# Side-chain substitutions in a minibinder against Lar

The target was the bacterial restriction alleviation protein Lar.

Target sequence: MSAPAKKTPWNPSRKAMARVSNPLPAPEQCPYCGGPVQIVNNGEIYGRVYGEWPWAYLCRPCDAYVGMHPFTHIPLGTLADRETREARKSAKAPFEALHRSRLMDRDTAYRLLAERLGIPQAECHFGWFDPDLCARAKQAAESILREYLP

Starting binder sequence: NMTPNEALLERRKARLREMIEEGASQDELFAAMDAFLAEIPDDSSLEERIHIVQELIKIVMNAQ

Predicted structure:
Amino acid sequence: MSAPAKKTPWNPSRKAMARVSNPLPAPEQCPYCGGPVQIVNNGEIYGRVYGEWPWAYLCRPCDAYVGMHPFTHIPLGTLADRETREARKSAKAPFEALHRSRLMDRDTAYRLLAERLGIPQAECHFGWFDPDLCARAKQAAESILREYLP
Amino acid sequence: NMTPNEALLERRKARLREMIEEGASQDELFAAMDAFLAEIPDDSSLEERIHIVQELIKIVMNAQ
Repeated sequence: MSAPAKKTPWNPSRKAMARVSNPLPAPEQCPYCGGPVQIVNNGEIYGRVYGEWPWAYLCRPCDAYVGMHPFTHIPLGTLADRETREARKSAKAPFEALHRSRLMDRDTAYRLLAERLGIPQAECHFGWFDPDLCARAKQAAESILREYLP
Repeated sequence: NMTPNEALLERRKARLREMIEEGASQDELFAAMDAFLAEIPDDSSLEERIHIVQELIKIVMNAQ
């Protein structure tokens, strides 16, 4: 009989793991340098701890990292260097305006974006995008916004 | 100088920055942003609503 254990990426919540649709595998090698990827507390990355699940995958030489779905070891997206992280942020801003301005619901926004990108909706996750796809996503989201503005 | 809506936007941006300093989760930040968006007058233009959303999203996304 084990005592109740605090959840960690090495002892994740089974319920939380099961709730993640289309999960990505944990990164074992950095896609940029081929070197090791370590699980770290995000305080090492940000200078202080953020959130209720402060774990991330990190490749230190590349400064490439990605967080995890809460109470899981499932990455939120692909390991991302600074260029990729900045591209994702830049692309996501106009996309979030599609549904947070109440122009359309979130599912409609993702469907329209996926159609414009020519990818399946199940693969339309900003955390999966490389910088080139992010640039296309940014332009697509801006184009959709223009279509709905008179 | 600032219109009332511009002054309100700056106060909400400041509140989001405070929440980031306090360690708020992304879910909490988006919930706060959504609450602010509900305060915007119904007769505001779509262009103004989109601008406000984009300004707030920049702050929320820079916390990551």

All structures and changes in binding described here were predicted by computation, and none was measured in the laboratory.

## The contact faces of helices 2 and 3

Trial 1 made the substitution M33N, and predicted binding was essentially unchanged. Met33, in binder helix 2, had rested against target Arg100, whereas asparagine found no lasting partner. Binder Ile57 meanwhile gained a contact with target Ala97. The methionine contact therefore seemed dispensable. The starting design remained the reference, the best design so far, on which each new trial was built.

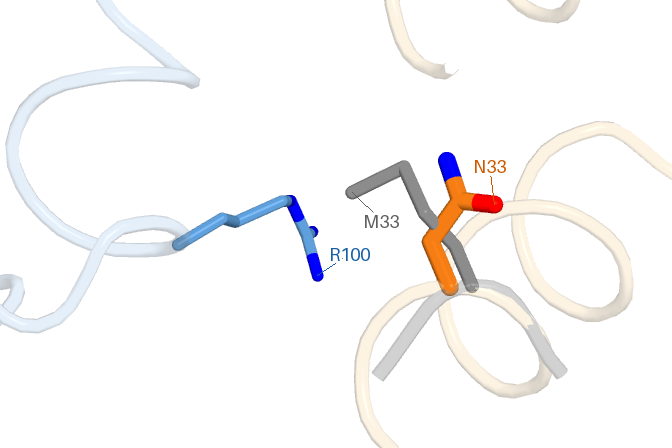
M33N beside target Arg100, with the old side chain in gray, the new one in orange and the target in blue. Throughout, dashed lines are the polar contacts of just the one model drawn; the description keeps to bonds found in a majority of the models.

In trial 2, I50Y+M61K sharply reduced predicted binding. In binder helix 3, Ile50 had lain against target Leu145 and Leu149, and Met61 against target Lys89 and Lys92. The variant could not be placed reliably on the target. A hydroxyl among leucines or a positive charge beside lysines could each have been responsible.

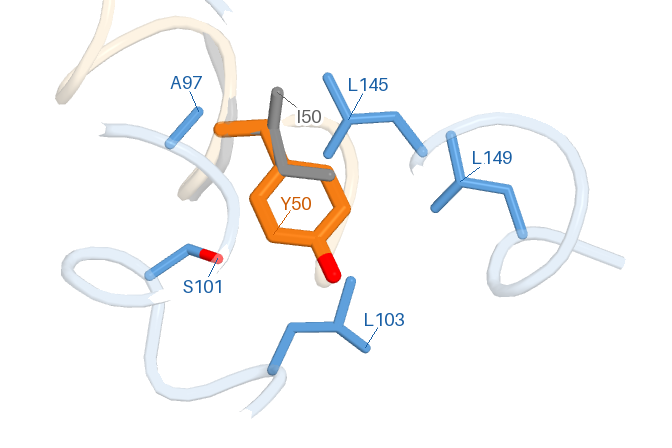
I50Y, with the variant laid onto the reference pose, near target Leu103, Leu145 and Leu149.

Trial 3, F30D+I50K, was strongly disfavored by the calculation. Binder Phe30, in helix 2, had leaned on target Arg100, so both substitutions replaced nonpolar contact residues with charged ones. No dependable complex emerged, perhaps because charged groups are costly to remove from water.

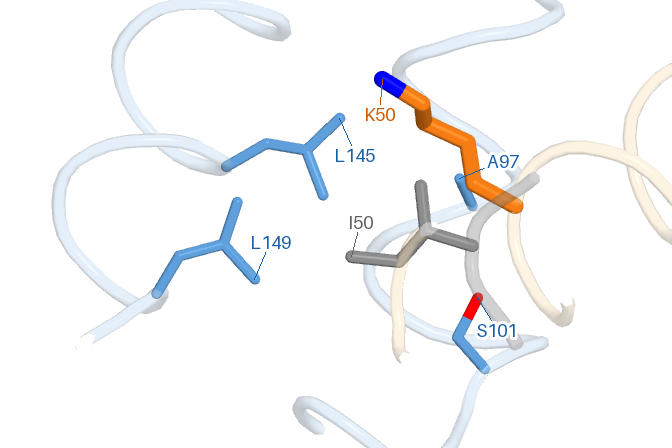
I50K with target Ala97, Ser101, Leu145 and Leu149.

Trial 4 tested I50K+Q64Y, which was less likely to bind, by the model. The binder's terminal Gln64 had only grazed target Tyr46, Tyr65 and Lys89, and the variant's position was again uncertain. Lysine at position 50 was common to this loss and the larger one before it, suggesting that it suited the target's leucines poorly, although it was never tested alone.

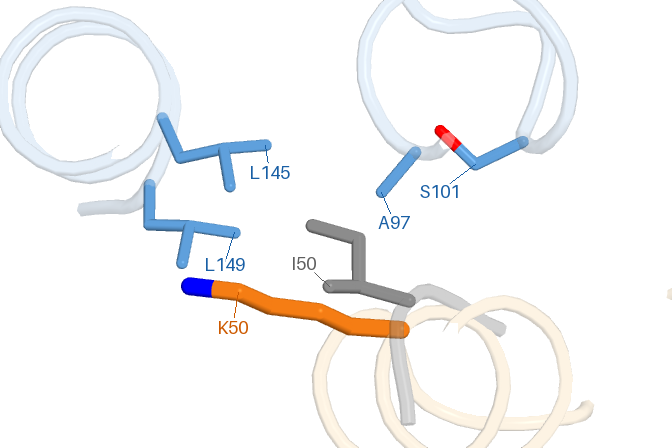
I50K, with the variant overlaid on the reference pose, near target Leu145 and Leu149.

D34Q+Q54R, in trial 5, was predicted to be severely damaging. Binder Asp34, in helix 2, had formed a salt bridge with target Arg100, while Gln54, in helix 3, had brushed target Ala93, Pro94, Ala97 and Leu145. The pair removed the bridge's negative charge and put a positive one by a nonpolar patch. Their effects could not be separated, and the model gave no trustworthy placement.

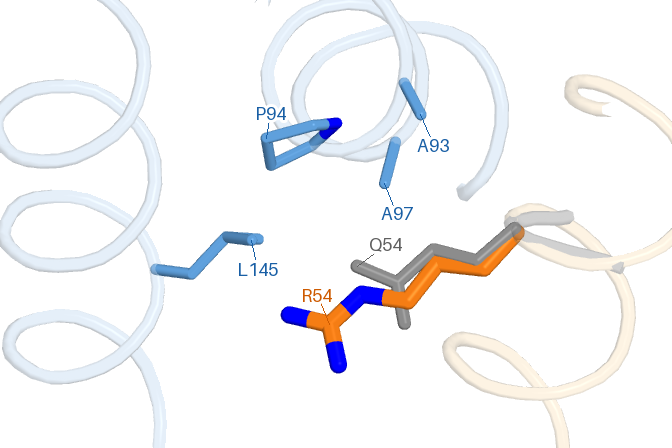
Q54R, with the variant laid onto the reference pose, beside target Ala93, Pro94, Ala97 and Leu145.

## The middle of helix 3

Trial 6 introduced Q54L, and predicted binding was improved. Where glutamine had made only glancing contacts, binder Leu54 settled against target Ala97, which binder Ile57 now reached as well. Leucine is similar to glutamine in size but has no amide needing hydrogen-bond partners, which probably suited this nonpolar patch. The variant became the reference.

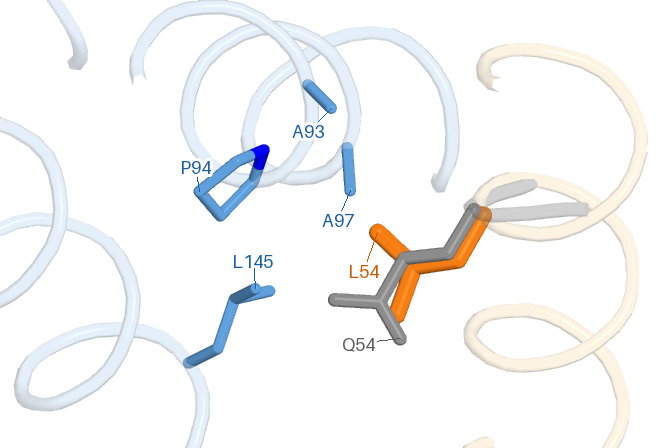
Q54L among target Ala93, Pro94, Ala97 and Leu145.

In trial 7, R12A+V53T was predicted to boost binding. Position 12, in binder helix 1, had no persistent target contact before or after. Binder Val53 had fitted against target Ala97, Arg100 and Ser101; threonine kept the first two contacts and formed a hydrogen bond to Ser101. Binder Leu46 lost a contact with target Tyr148. Threonine offers a hydroxyl within valine's branched shape, a plausible source of the gain, but a contribution from R12A could not be excluded. Both substitutions were carried into the new reference.

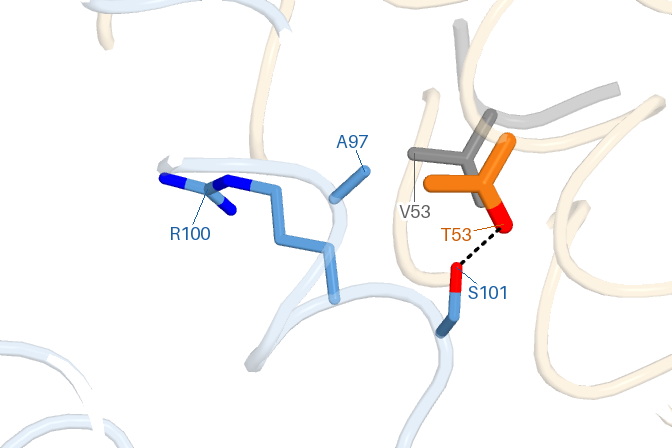
V53T with target Ala97, Arg100 and Ser101.

Trial 8, T53H, greatly diminished predicted binding. Binder Thr53 had sat among target Ala97, Arg100 and Ser101, but with histidine the model found no convincing arrangement. The imidazole ring was probably too bulky for a site that had accommodated valine and threonine.

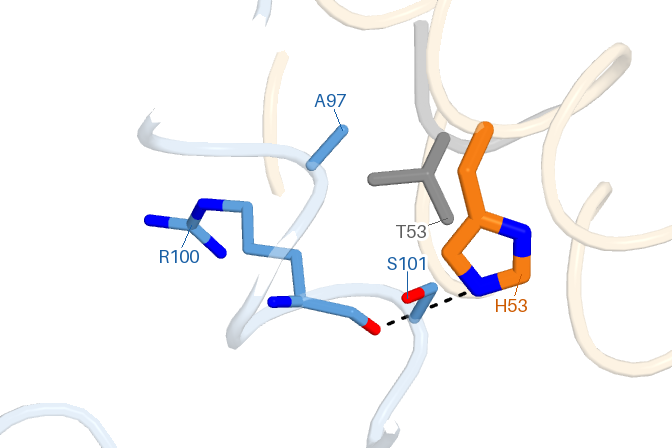
T53H beside target Ala97, Arg100 and Ser101.

The calculation strongly disfavored T53N+M61E in trial 9, and the new contacts could not be assigned reliably. Asparagine is polar but lacks threonine's branching next to the backbone, so it may have fitted poorly beside target Ser101. Glutamate at binder position 61 might have been expected to attract target Lys89 and Lys92, yet any such benefit did not rescue the pair.

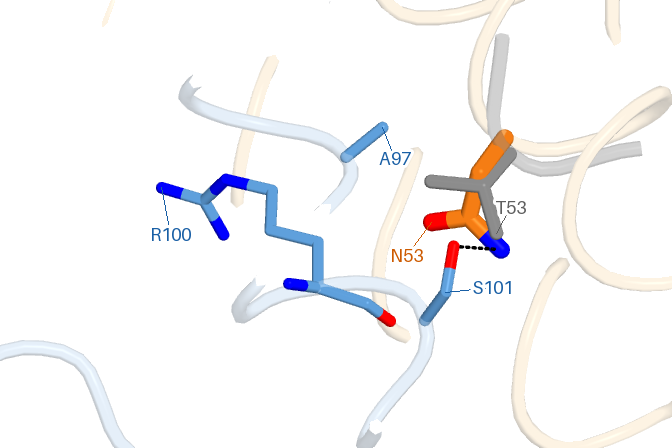
T53N near target Ala97, Arg100 and Ser101.

## Around target Arg100 and Ser101

Trial 10 combined F30Y+R49N and reduced predicted binding. Binder Tyr30 lay against target Arg100 as phenylalanine had. In helix 3, binder Arg49 had touched target Ser101 near the like-charged Arg102; asparagine kept the serine contact and hydrogen-bonded to its backbone. Binder Met61 also gained contacts with target Ala93 and Glu96. These apparently harmless changes did not explain the loss.

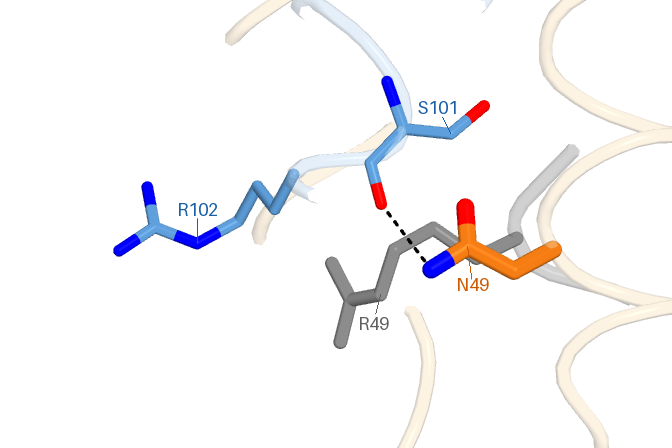
R49N with target Ser101 and Arg102.

With D34F, in trial 11, the design was far less likely to bind, by the model. The salt bridge to target Arg100 disappeared, and the binder adopted a different pose in which Phe34 met target Glu96, Ala97 and Arg100. This single substitution suggested that an aromatic surface could not replace the charge pair, which may also have oriented the binder.

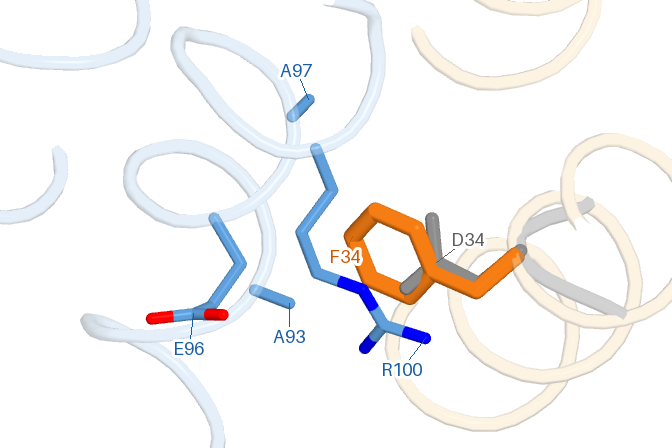
D34F, with the old binder laid onto the new pose, near target Glu96, Ala97 and Arg100.

Trial 12, T53Q, was predicted to be highly damaging, and no well-defined complex resulted. Glutamine can form hydrogen bonds, but its amide lies much farther from the backbone than the threonine hydroxyl that had reached target Ser101. Together with the histidine and asparagine variants, it implied that compact shape mattered more than polarity alone at binder position 53.

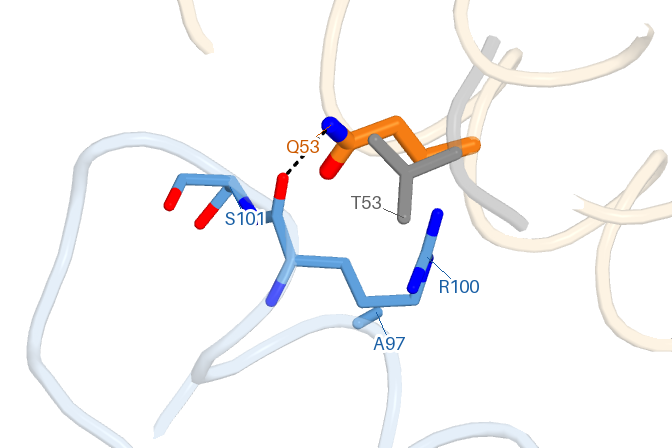
T53Q among target Ala97, Arg100 and Ser101.

## The C-terminal part of helix 3 and neighboring helix 2

In trial 13, I57A was favored by the calculation. Binder Ile57 had contacted target Ala93, Glu96 and Ala97, and alanine retained only Ala93. Elsewhere, however, binder Phe30 gained target Glu96, binder Leu46 regained target Tyr148, and binder Leu54 reached target Pro94. The smaller side chain may have let the helices seat more closely, and alanine also adopts a helical conformation more readily than isoleucine. The variant became the reference.

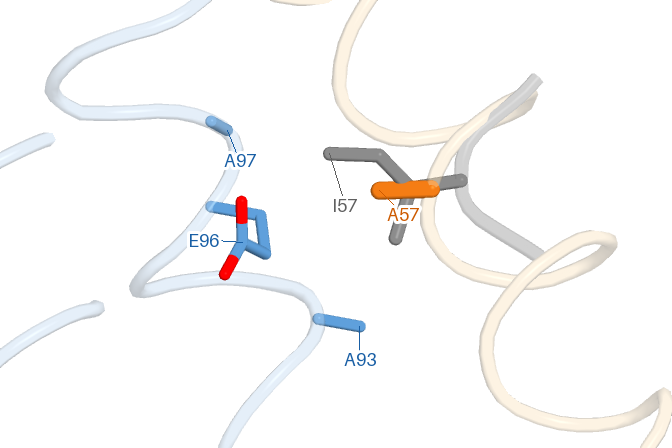
I57A opposite target Ala93, Glu96 and Ala97.

A31D, in trial 14, was predicted to be tolerated, with no clear change. Neither alanine nor aspartate at this position in binder helix 2 engaged the target consistently, so the added charge presumably had no partner there. The substitution was not kept.

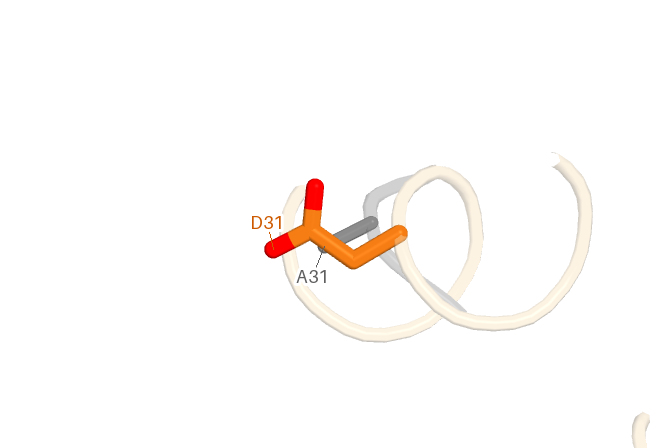
A31D, with no target residue close enough to be drawn.

Trial 15 tested D34Y, and predicted binding fell steeply. The salt bridge was lost and the binder again took up a different pose. Its Tyr34 hydrogen-bonded to the backbone of target Ala93 and Ala97 and pressed against Glu96, Ala97 and Arg100. As with phenylalanine, the new contacts apparently could not make up for the missing carboxylate.

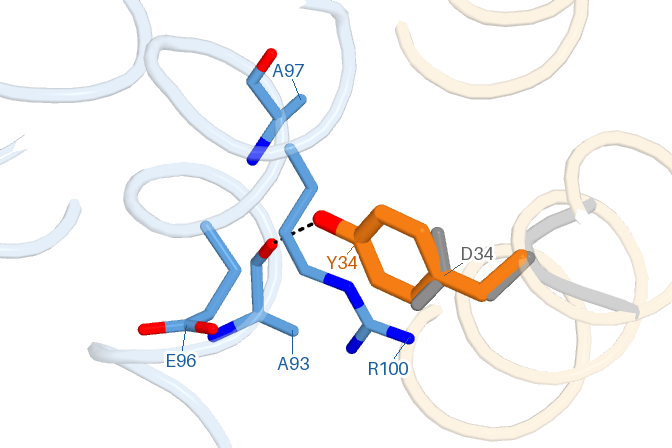
D34Y, with the old binder overlaid on the new pose, beside target Ala93, Glu96, Ala97 and Arg100.

In trial 16, M61G+N62D was predicted to diminish binding markedly. Binder Met61 had stretched along target Lys89, Lys92 and Ala93, whereas glycine scarcely reached Lys89. Binder position 62 only skimmed Lys89 before and after. Lost nonpolar contact and glycine's tendency to loosen a helix were reasonable explanations, though the aspartate may also have contributed.

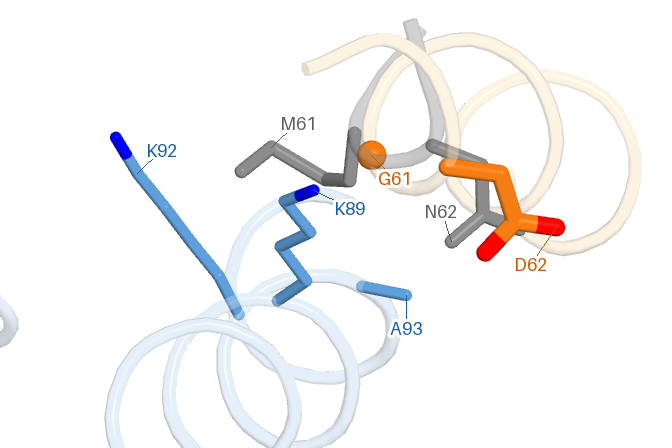
M61G+N62D near target Lys89, Lys92 and Ala93.

## The start of helix 3 and the helix 2 salt bridge

Trial 17, L46M+I50F, left predicted binding about the same. Binder Leu46 had touched target Leu103 and Tyr148, while methionine touched Leu103 and Leu149. At binder position 50, phenylalanine exchanged isoleucine's contacts with target Leu103 and Leu149 for Ala97, Leu98, Ser101 and Leu145. Binder Thr53 lost its hydrogen bond to target Ser101, possibly offsetting any gain. The patch seemed to accept other nonpolar shapes, even a ring, but the reference was retained.

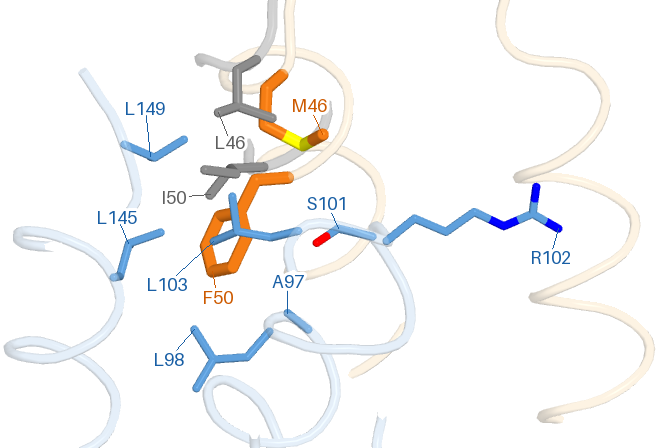
L46M+I50F among target residues including Leu98, Ser101, Leu103, Leu145 and Leu149.

D34L+E47D, in trial 18, was heavily disfavored by the calculation. In an altered pose, binder Leu34 lay against target Ala93, Glu96 and Ala97, with no bridge to Arg100. Binder Glu47 had reached target Leu149, but the shorter aspartate held no stable contact. The result resembled the other replacements of Asp34, although the share due to E47D was unknown.

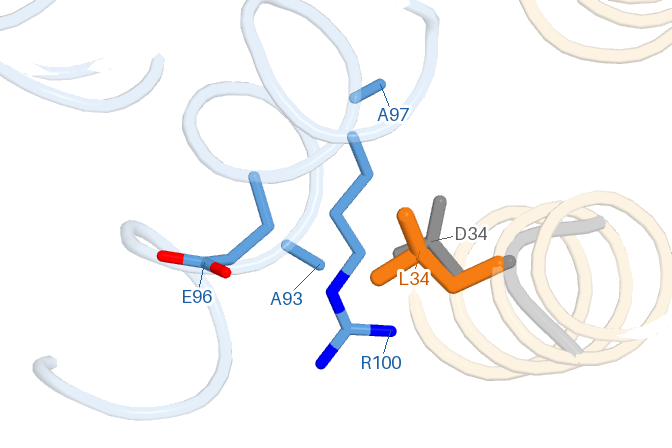
D34L, with the old binder laid onto the new pose, near target Ala93, Glu96, Ala97 and Arg100.

## The interface as a whole

The best design overall was that of trial 13, which carried R12A+V53T+Q54L+I57A. By the model it was far more likely to bind than the starting design, and its interface was predicted with confidence.

Final binder sequence: NMTPNEALLERAKARLREMIEEGASQDELFAAMDAFLAEIPDDSSLEERIHITLELAKIVMNAQ

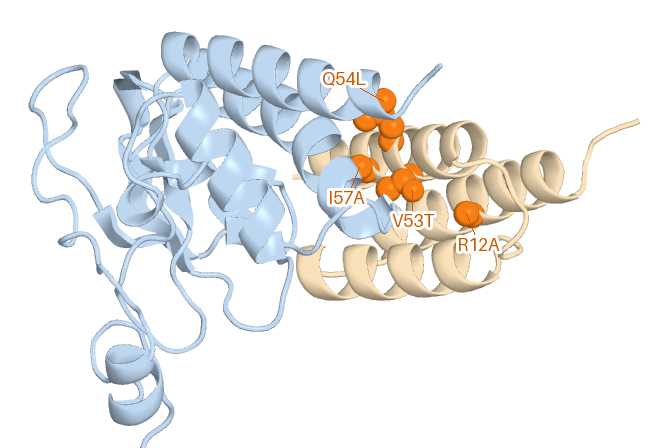
The final complex, with the target in pale blue, the binder in pale orange and the side chains that differ from the start as orange spheres.

The predictions favored a binder whose helix 2 surrounded target Arg100, with Asp34 supplying the salt bridge and Phe30, Met33 and Leu37 providing nonpolar contact. Of these, Met33 appeared replaceable. A backbone hydrogen bond joined binder Glu21 to target Arg48, and a salt bridge joined binder Asp42 to target Arg102, but neither was tested.

Along binder helix 3, the favored pattern was nonpolar side chains at 46 and 50 for the patch around target Leu103 and Leu149, a compact threonine at 53 for Ser101, leucine at 54 for Pro94 and Ala97, a small alanine at 57 for Ala93, and methionine at 61 alongside Lys89 and Lys92. The calculation argued most directly against aromatic replacements for binder Asp34 and larger side chains at 53. On the weaker evidence of paired substitutions, it also disfavored other uncharged residues at 34, lysine or tyrosine at 50, a charge at 30 or 54, and glycine or a charge at 61.